# Designing an antibody Fv against ribosomal protein bL17

A surface that mixes arginines and lysines with exposed nonpolar side chains poses a chemical problem: a binder has to cover it without burying charges that are left with no partner. The site addressed here, on large ribosomal subunit protein bL17 from Actinomycetota, was of this kind, formed mostly by strands beside a helical patch. All structures and binding outcomes below were computed predictions, and none was measured experimentally.

Target sequence: MRHAKRGRKLNREAAHRRSMLGTMAGQVITHGRIKTTAPKAKEVRSVVDKLITIAKKDDLAARRQAVKVLKDKTVVRRLFEDVAPDLDDRDSGYTRILRLGPRLGDGAEAVYLELVNHTVE

Starting Fv: VH: EVQLVQSGAEVKKPGASVKVSCKASGYTFTRYLMHWVRQAPGQGLEWIGGISLYEGKPFYRRKFQGRVTMTADTSTSTVYMELSSLRSEDTAVYYCARTLTPDSSAFAYWGQGTLVTVSS VL: DVQVTQSPSSLSASVGDRVTITCRSSQSVLDYDGINVLSWYLHKPGKAPQLLIYEASNRASGVPDRFSGSGSGTDFTLTISSLQPEDFATYYCQQDIGYPFTFGQGTKVEIK

This is the structural model for those sequences.
């Protein structure tokens, strides 16, 4: 769905974007939030939501699926053992996006993408 | 229930400054941007700027850059807008406004407005 | 800056009339997700503006269904299907595709 908007994207660039989104999803799982642009946040949200849905099943096949996306077994462990259990009370809406205003440089909308159970210290 | 309550009307001379407050209640204050919009007599609505309450970071329309300062006090859930070097053209009703959701800029909730009159 | 221009600047109508107001943006307001980030407001003197429509076509909570929004990209319409006495006001469109956020110049709807 993201998209026909990109026209002439090369298969290599799609793979690099998919890898970048997996890395960013890992940062959300590890730290509870990331700061990015609104378009990227919406793409990463899709990845994070899928990972949390997978992690609620918590079997070997689910863990293998998560490793394919996140690559880092420490992050996968955190997803299954810390993040997903805290979100057991819901079936969707695991993240939220908070607008922060324009960023320096290009003036694009900066946002936080965070887990809905993220606690600000 | 979301409420935005602004400070009362002000009368100022040219060259002075004015500081308008907007006290928020009924929601998680730091999750939303707070915006300021004004309307001069006989004119339309004009966006002035906003402030990220999560980071405490303001951003301004270029025309007001250097004359406007937006700040917040999270302990009282209050946003302030200060406009300096006032001119007669700054006579307007000033509104604070909150977005419908944290990720949109549709202004769903508005303060009652604060009339600022700049007269010699 | 993205500019939005409304037409007409004013109109006169009777209770029960169908009213249309147009808003044209100098650039597309279609965002990354395919959402047209354009809003409509109602404003009466002495009162705060009221959000009517967001994302081009979604009615805000509590807004009567006689109000509808349509359009895509650069061209948008607010329609009031049967004008009521409380609808005499000034209407504004607003884009939030980019900073600074901008409003149309307004359309005053007056009783005939």
């Amino acid at each position: 769905m993201r998209h026909a908007k990109r026209g002439r994207k090369l298969n290599r660039e799609a793979a690099h974007r998919r890898s970048m989104l997996g890395t960013m999803a890992g940062q959300v799982i590890t730290h509870g939030r990331i700061k990015t642009t609104a378009p990227k946040a919406k793409e990463v949200r899709s990845v994070v939501d899928k990972l949390i849905t997978i992690a609620k099943k918590d079997d070997l096949a689910a863990r293998r699926q998560a490793v394919k996306v996140l690559k880092d077994k420490t992050v996968v462990r955190r997803l299954f053992e810390d993040v997903a259990p805290d979100l057991d009370d819901r079936d969707s809406g695991y993240t939220r996006i908070l607008r922060l205003g324009p960023r320096l440089g290009d003036g694009a909308e900066a946002v936080y993408l965070e887990l809905v159970n993220h606690t600000v210290e | 229930e979301v409420q935005l309550v602004q400070s009362g009307a002000e009368v100022k001379k040219p060259g002075a400054s004015v500081k308008v407050s907007c006290k928020a209640s009924g929601y998680t204050f730091t999750r939303y941007l707070m915006h300021w919009v004004r309307q001069a007599p006989g004119q339309g609505l004009e966006w002035i700027g906003g402030i990220s309450l999560y980071e405490g970071k303001p951003f301004y329309r270029r025309k007001f850059q250097g004359r406007v300062t937006m700040t917040a006090d999270t302990s009282t859930s209050t946003v302030y807008m200060e406009l300096s070097s006032l001119r007669s053209e700054d006579t307007a009703v000033y509104y604070c406004a909150r977005t419908l959701t944290p990720d949109s800029s549709a202004f769903a909730y508005w303060g009652q407005g604060t009339l600022v009159t700049v007269s010699s | 800056d993205v500019q939005v221009t409304q037409s007409p600047s004013s109109l006169s109508a009777s209770v029960g009339d169908r009213v249309t107001i147009t808003c044209r943006s100098s650039q597309s307001v279609l965002d990354y997700d395919g959402i047209n980030v354009l809003s409509w407001y109602l404003h009466k003197p002495g009162k705060a503006p009221q959000l009517l429509i967001y994302e081009a076509s979604n009615r805000a909570s509590g807004v009567p269904d006689r109000f509808s929004g349509s359009g895509s990209g650069t061209d948008f319409t607010l329609t009031i299907s049967s004008l009521q006495p409380e609808d005499f006001a000034t209407y504004y469109c607003q884009q939030d595709i980019g900073y600074p956020f901008t409003f149309g110049q307004g359309t005053k709807v007056e009783i005939k």

Binder residues are marked VH or VL and numbered sequentially along each chain, not by an antibody scheme. Each variant was made from, and compared with, the baseline, meaning the best design up to that point.

## VH L33N

VH Leu33, in CDR-H1, lay against target Arg99 and Leu100 and was replaced by asparagine. In the complex, L33N was predicted to be an affinity-reducing change.

The asparagine made a hydrogen bond to the backbone of target Arg99, which probably did not repay the lost nonpolar packing. Elsewhere, target Lys42 lost its salt bridge to VL Asp31 and gained contact with VL Tyr32. Leucine stayed.

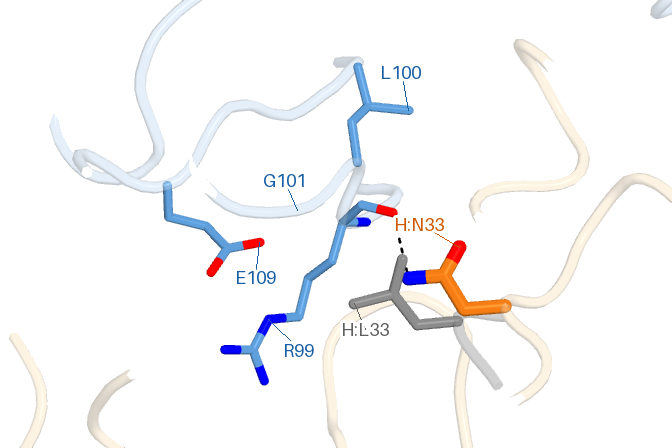
VH L33N is shown with the old side chain in gray, the new one in orange, and target residues, including Arg99 and Leu100, in blue. In every panel, a dashed line is a polar contact in that particular model; the text goes by what most predictions agree on, which may be fewer bonds.

## VH Y54F

This mutation removed the hydroxyl of VH Tyr54 in CDR-H2. The tyrosine hydrogen-bonded to target Arg33 and Glu114 and rested against target Arg33, Leu98, Leu100, Tyr112 and Val120. When Y54F was modeled, the stability of the complex was essentially unaffected.

Phenylalanine touched only target Arg33 and Tyr112, suggesting that the hydrogen bonds and wider contacts had brought little net benefit. The baseline was unchanged.

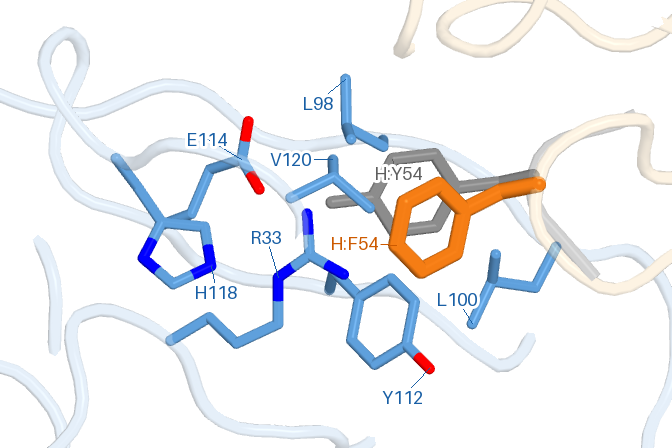
VH Y54F is shown with target Arg33, Tyr112, Glu114 and their neighbors.

## VH P102F

VH Pro102, in CDR-H3, sat against target Leu98 and shared a backbone-to-backbone hydrogen bond with target Arg99. With phenylalanine there, predicted binding went down relative to the baseline.

The ring reached target Arg96 and Leu98, but the backbone bond disappeared. So did the contact of VH Arg31 with target Leu98 and the salt bridge from VL Asp96 to target Arg99. Proline, which was retained, may have held the loop in a shape suited to the target strand.

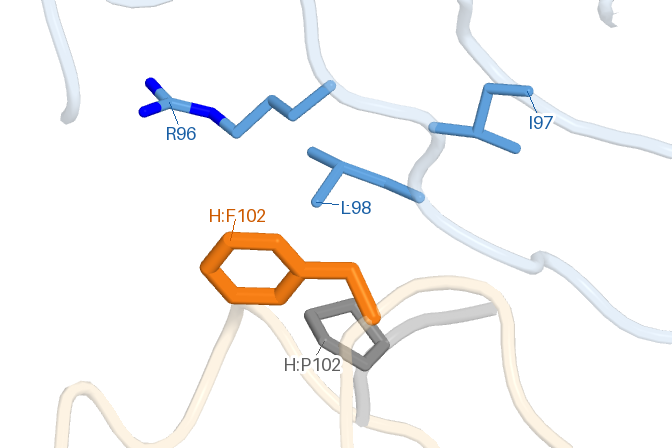
VH P102F is shown beside target Arg96, Ile97 and Leu98.

## VH R31D

VH Arg31, in CDR-H1, touched target Arg96 and Leu98 and was changed to aspartate. The variant was predicted to bind more strongly than the baseline.

Aspartate formed a salt bridge with target Arg96 and still touched target Leu98. The likely reason for the gain was that two closely spaced positive charges had become an attractive pair. R31D was carried forward.

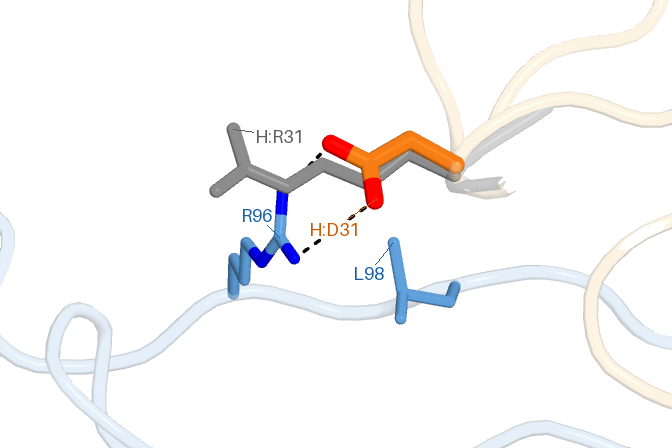
VH R31D is shown with target Arg96 and Leu98.

## VH E55N

In the new baseline, VH Glu55 of CDR-H2 made a salt bridge to target Lys35, touched target Leu100 and hydrogen-bonded to target Tyr112. Its replacement by asparagine was computed to reduce affinity.

The shorter, neutral side chain held no lasting contact, so charge and reach probably both mattered. VH Asp31 also lost touch with target Leu98, while VL Tyr32 picked up target Ala38 and Lys42. Glutamate was kept.

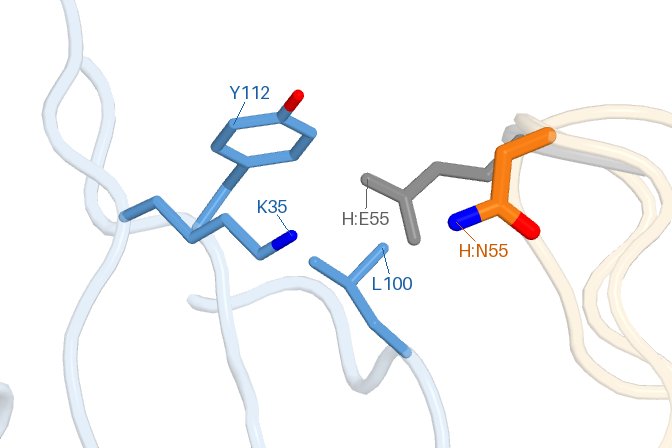
VH E55N is shown near target Lys35, Leu100 and Tyr112.

## VL D33G

VL Asp33, in CDR-L1, lay against target Lys42 and formed a salt bridge with it. When glycine was modeled in its place, the complex was about as stable as before.

Glycine only grazed the lysine. The ion pair apparently added little, as can happen when water solvates both charges well. The mutation was not adopted.

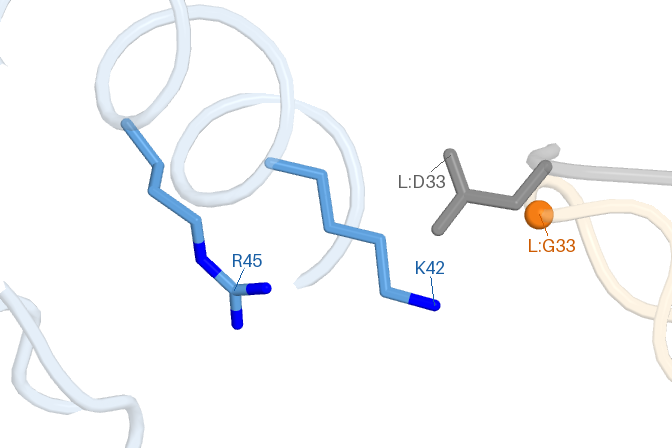
VL D33G is shown with target Lys42 and Arg45.

## VH P102Y

Tyrosine replaced VH Pro102, which contacted target Leu98 and the backbone of target Arg99. Predicted binding fell far below the baseline.

No reliable binding pose emerged, so new contacts could not be assigned. As with phenylalanine, losing proline's constraint may have disturbed the loop, although that did not explain the larger penalty. Proline stayed.

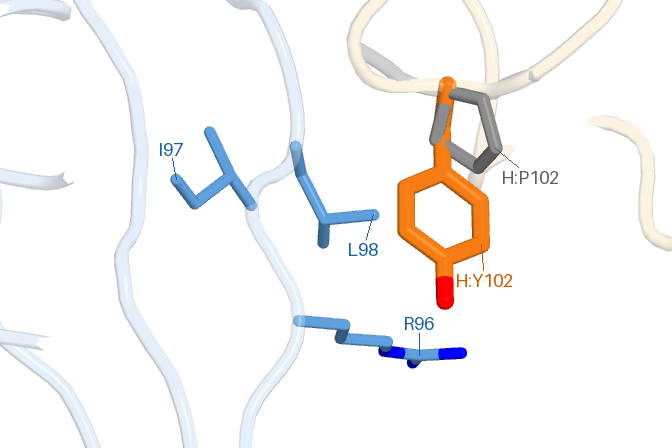
VH P102Y is shown alongside target Arg96, Ile97 and Leu98.

## VH F59V

VH Phe59, in CDR-H2, covered target Gly101 and target Pro102 and was changed to valine. The variant was predicted to bind much less strongly than the baseline.

Its placement on the target was uncertain. A glycine-proline stretch offers a shallow surface that an aromatic face can cover, and valine was plausibly too short to do so. Phenylalanine was retained.

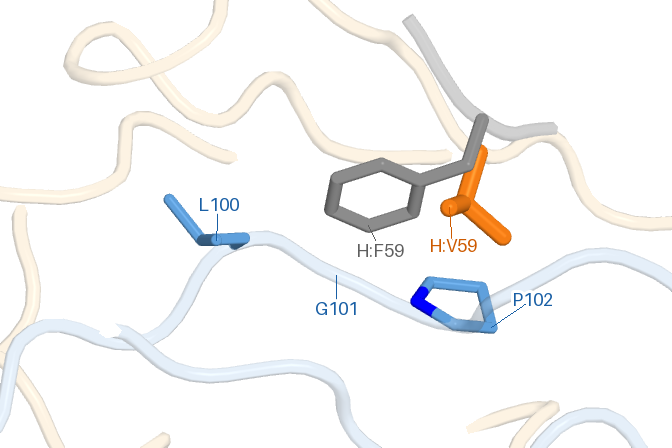
VH F59V is laid onto the earlier design's pose, with target Leu100, Gly101 and Pro102.

## VH A106E

VH Ala106, in CDR-H3, had no persistent contact with the target and was changed to glutamate. For the complex, this was predicted to be an affinity-enhancing change.

Glutamate had no persistent contact either. VL Tyr32 gained contact with target Ala38 and Lys42, and VL Asp31 lost its salt bridge to that lysine. These shifts did not clearly explain the result; longer-range attraction to the basic site was one possibility. A106E joined R31D in the baseline.

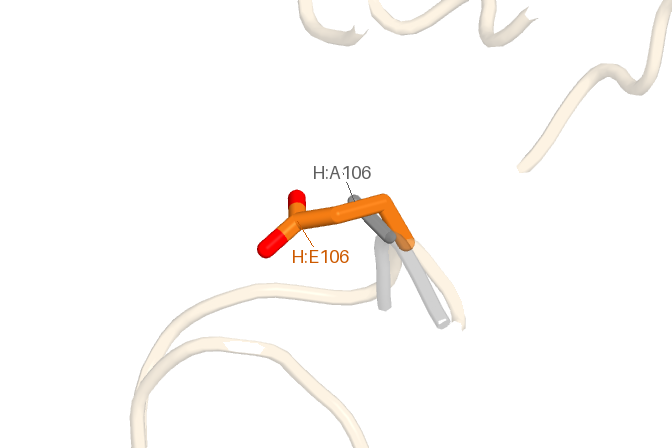
VH A106E is shown with no target residue close enough to be drawn.

## VH Y54W

At this stage VH Tyr54 hydrogen-bonded to target Arg33 and touched target Arg33, Leu100, Tyr112 and Val120. When tryptophan was modeled there, the complex was destabilized.

The indole still met target Arg33, Tyr112 and Val120, but the hydrogen bond was gone, and neither it nor VH Glu55 touched target Leu100. Since phenylalanine had shed the hydrogen bond at no evident cost, added bulk was the likelier cause. The variant was set aside.

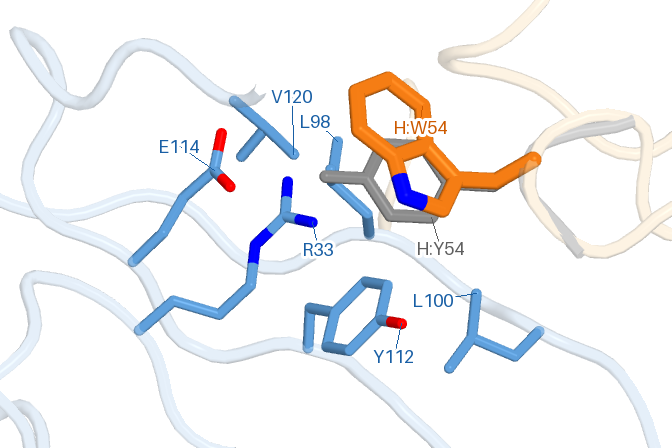
VH Y54W is shown with target residues including Arg33, Leu100, Tyr112 and Val120.

## VH D103T

VH Asp103, in CDR-H3, rested against target Ile97. With threonine in its place, computed binding was sharply down against the baseline.

The variant could not be positioned with confidence, and the original contact did not account for so large a loss. Aspartate may have supported the loop's shape or supplied useful charge near a basic surface. It was kept.

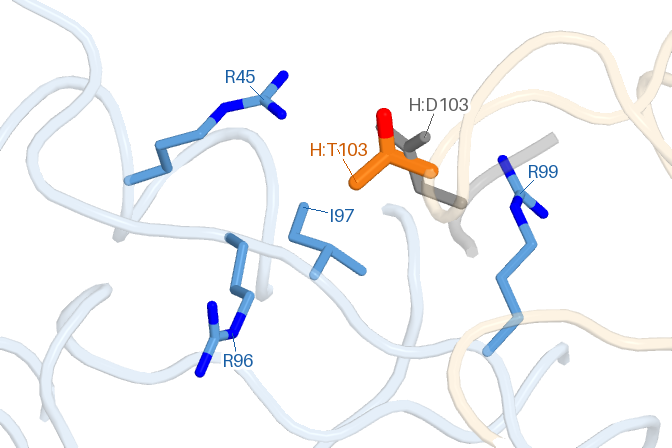
VH D103T is shown with target Arg45, Arg96, Ile97 and Arg99.

## VH Y54V

Valine replaced VH Tyr54, which still hydrogen-bonded to target Arg33 and lay against target Arg33, Leu100, Tyr112 and Val120. The variant was predicted to bind more strongly than the baseline.

Valine touched only target Tyr112, while neighboring VH Glu55 gained a hydrogen bond to that residue. With phenylalanine neutral and tryptophan unfavorable, this suggested that a compact side chain left the glutamate room to settle. Y54V was carried forward with R31D and A106E.

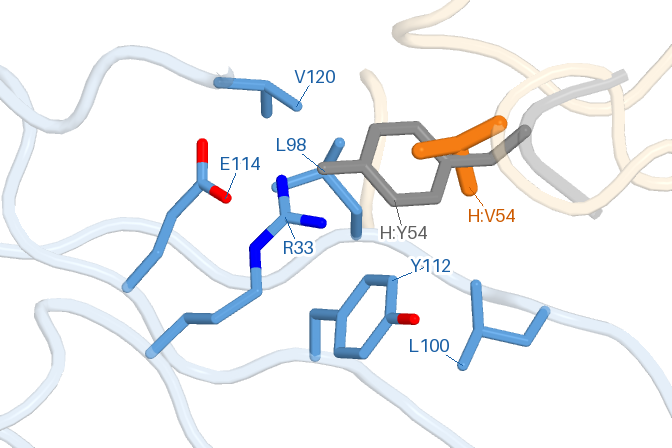
VH Y54V is shown with target Arg33, Leu100, Tyr112 and nearby residues.

## VH P102D

VH Pro102, lying on target Leu98 and paired with the backbone of target Arg99, was changed to aspartate. The mutation was predicted to reduce affinity greatly.

Aspartate kept the leucine contact but lost the backbone hydrogen bond. Negative charge apparently could not substitute for the geometry that proline provided, even at a basic site. The baseline stood.

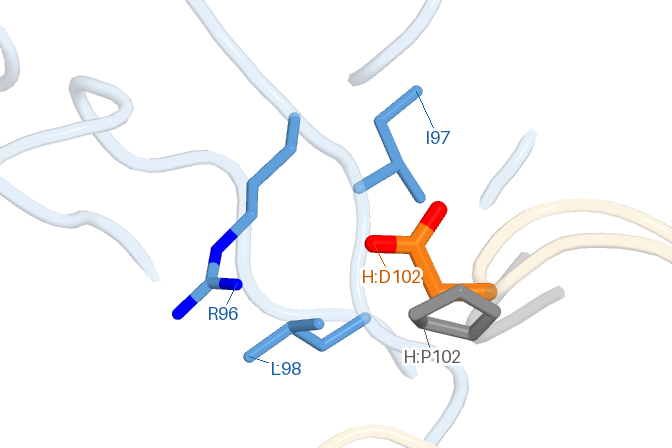
VH P102D is shown next to target Arg96, Ile97 and Leu98.

## VH D103Y

VH Asp103, in contact with target Ile97, was changed to tyrosine. The modeled complex was destabilized.

Tyrosine reached target Ala38, Lys42 and Ile97 and made a backbone hydrogen bond to target Arg99, so the contacts alone did not explain the decline. As with threonine, losing aspartate's charge or conformational preference may have been responsible. Aspartate remained.

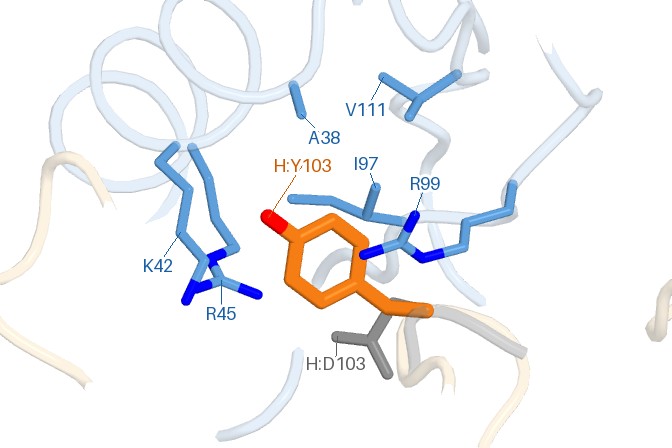
VH D103Y is shown with target residues including Ala38, Lys42, Ile97 and Arg99.

## VH L33F

VH Leu33, against target Arg99 and Leu100, was changed to phenylalanine. Predicted binding dropped steeply from the baseline.

The ring kept both contacts and added target Gly101. VL Tyr99 lost that glycine and gained a hydrogen bond to target Arg99, while VH Val54 reached target Leu100. The ring may have forced its neighbors into a poorer fit, though the contacts left the size of the loss unexplained. Leucine was retained.

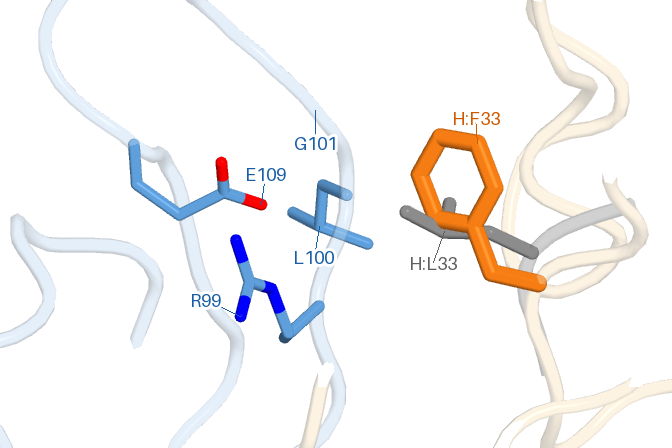
VH L33F is shown with target Arg99, Leu100, Gly101 and Glu109.

## VH L33H

Histidine replaced VH Leu33, which touched target Arg99 and Leu100. The variant was expected to bind far less strongly than the baseline.

No dependable pose was obtained. Taken with asparagine and phenylalanine, the result suggested that this position favored an aliphatic side chain and tolerated rings especially poorly. The baseline was unchanged.

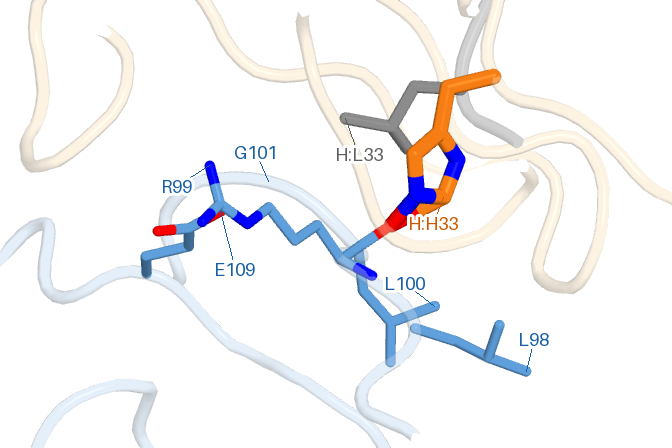
VH L33H is shown with target Arg99, Leu100 and their neighbors.

## VH R31D+Y54V+A106E

The best design overall carried VH R31D+Y54V+A106E, with VL unchanged. It was predicted to bind far better than the starting Fv, and its interface was modeled with confidence.

Final Fv: VH: EVQLVQSGAEVKKPGASVKVSCKASGYTFTDYLMHWVRQAPGQGLEWIGGISLVEGKPFYRRKFQGRVTMTADTSTSTVYMELSSLRSEDTAVYYCARTLTPDSSEFAYWGQGTLVTVSS VL: DVQVTQSPSSLSASVGDRVTITCRSSQSVLDYDGINVLSWYLHKPGKAPQLLIYEASNRASGVPDRFSGSGSGTDFTLTISSLQPEDFATYYCQQDIGYPFTFGQGTKVEIK

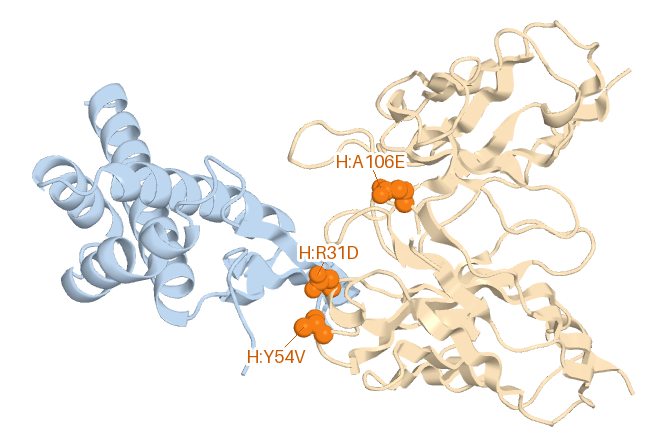
The whole final complex is shown with the target in pale blue, the binder in pale orange, and side chains that differ from the start as orange spheres.

## What the target wanted from a binder

The predictions favored a close fit along the target strand from Arg96 to Pro102. This was carried by aliphatic VH Leu33, aromatic VH Phe59, VH Pro102 with its backbone hydrogen bond, and VH Asp103. Every replacement tried at these positions lowered predicted binding. VL Tyr32 and Tyr99 also contacted the target, but were never varied.

Acidic side chains were favored at VH 31, opposite target Arg96, at VH 55, opposite target Lys35, and at VH 106, which had no direct partner. The charge at VL 33 appeared dispensable, and VH 54 did best with a small nonpolar side chain.

The predictions argued against a positive charge facing target Arg96, a ring or polar side chain at VH 33, extra bulk at VH 54, and giving up VH Pro102, even for an acid. Additional contacts alone were a poor guide to predicted affinity.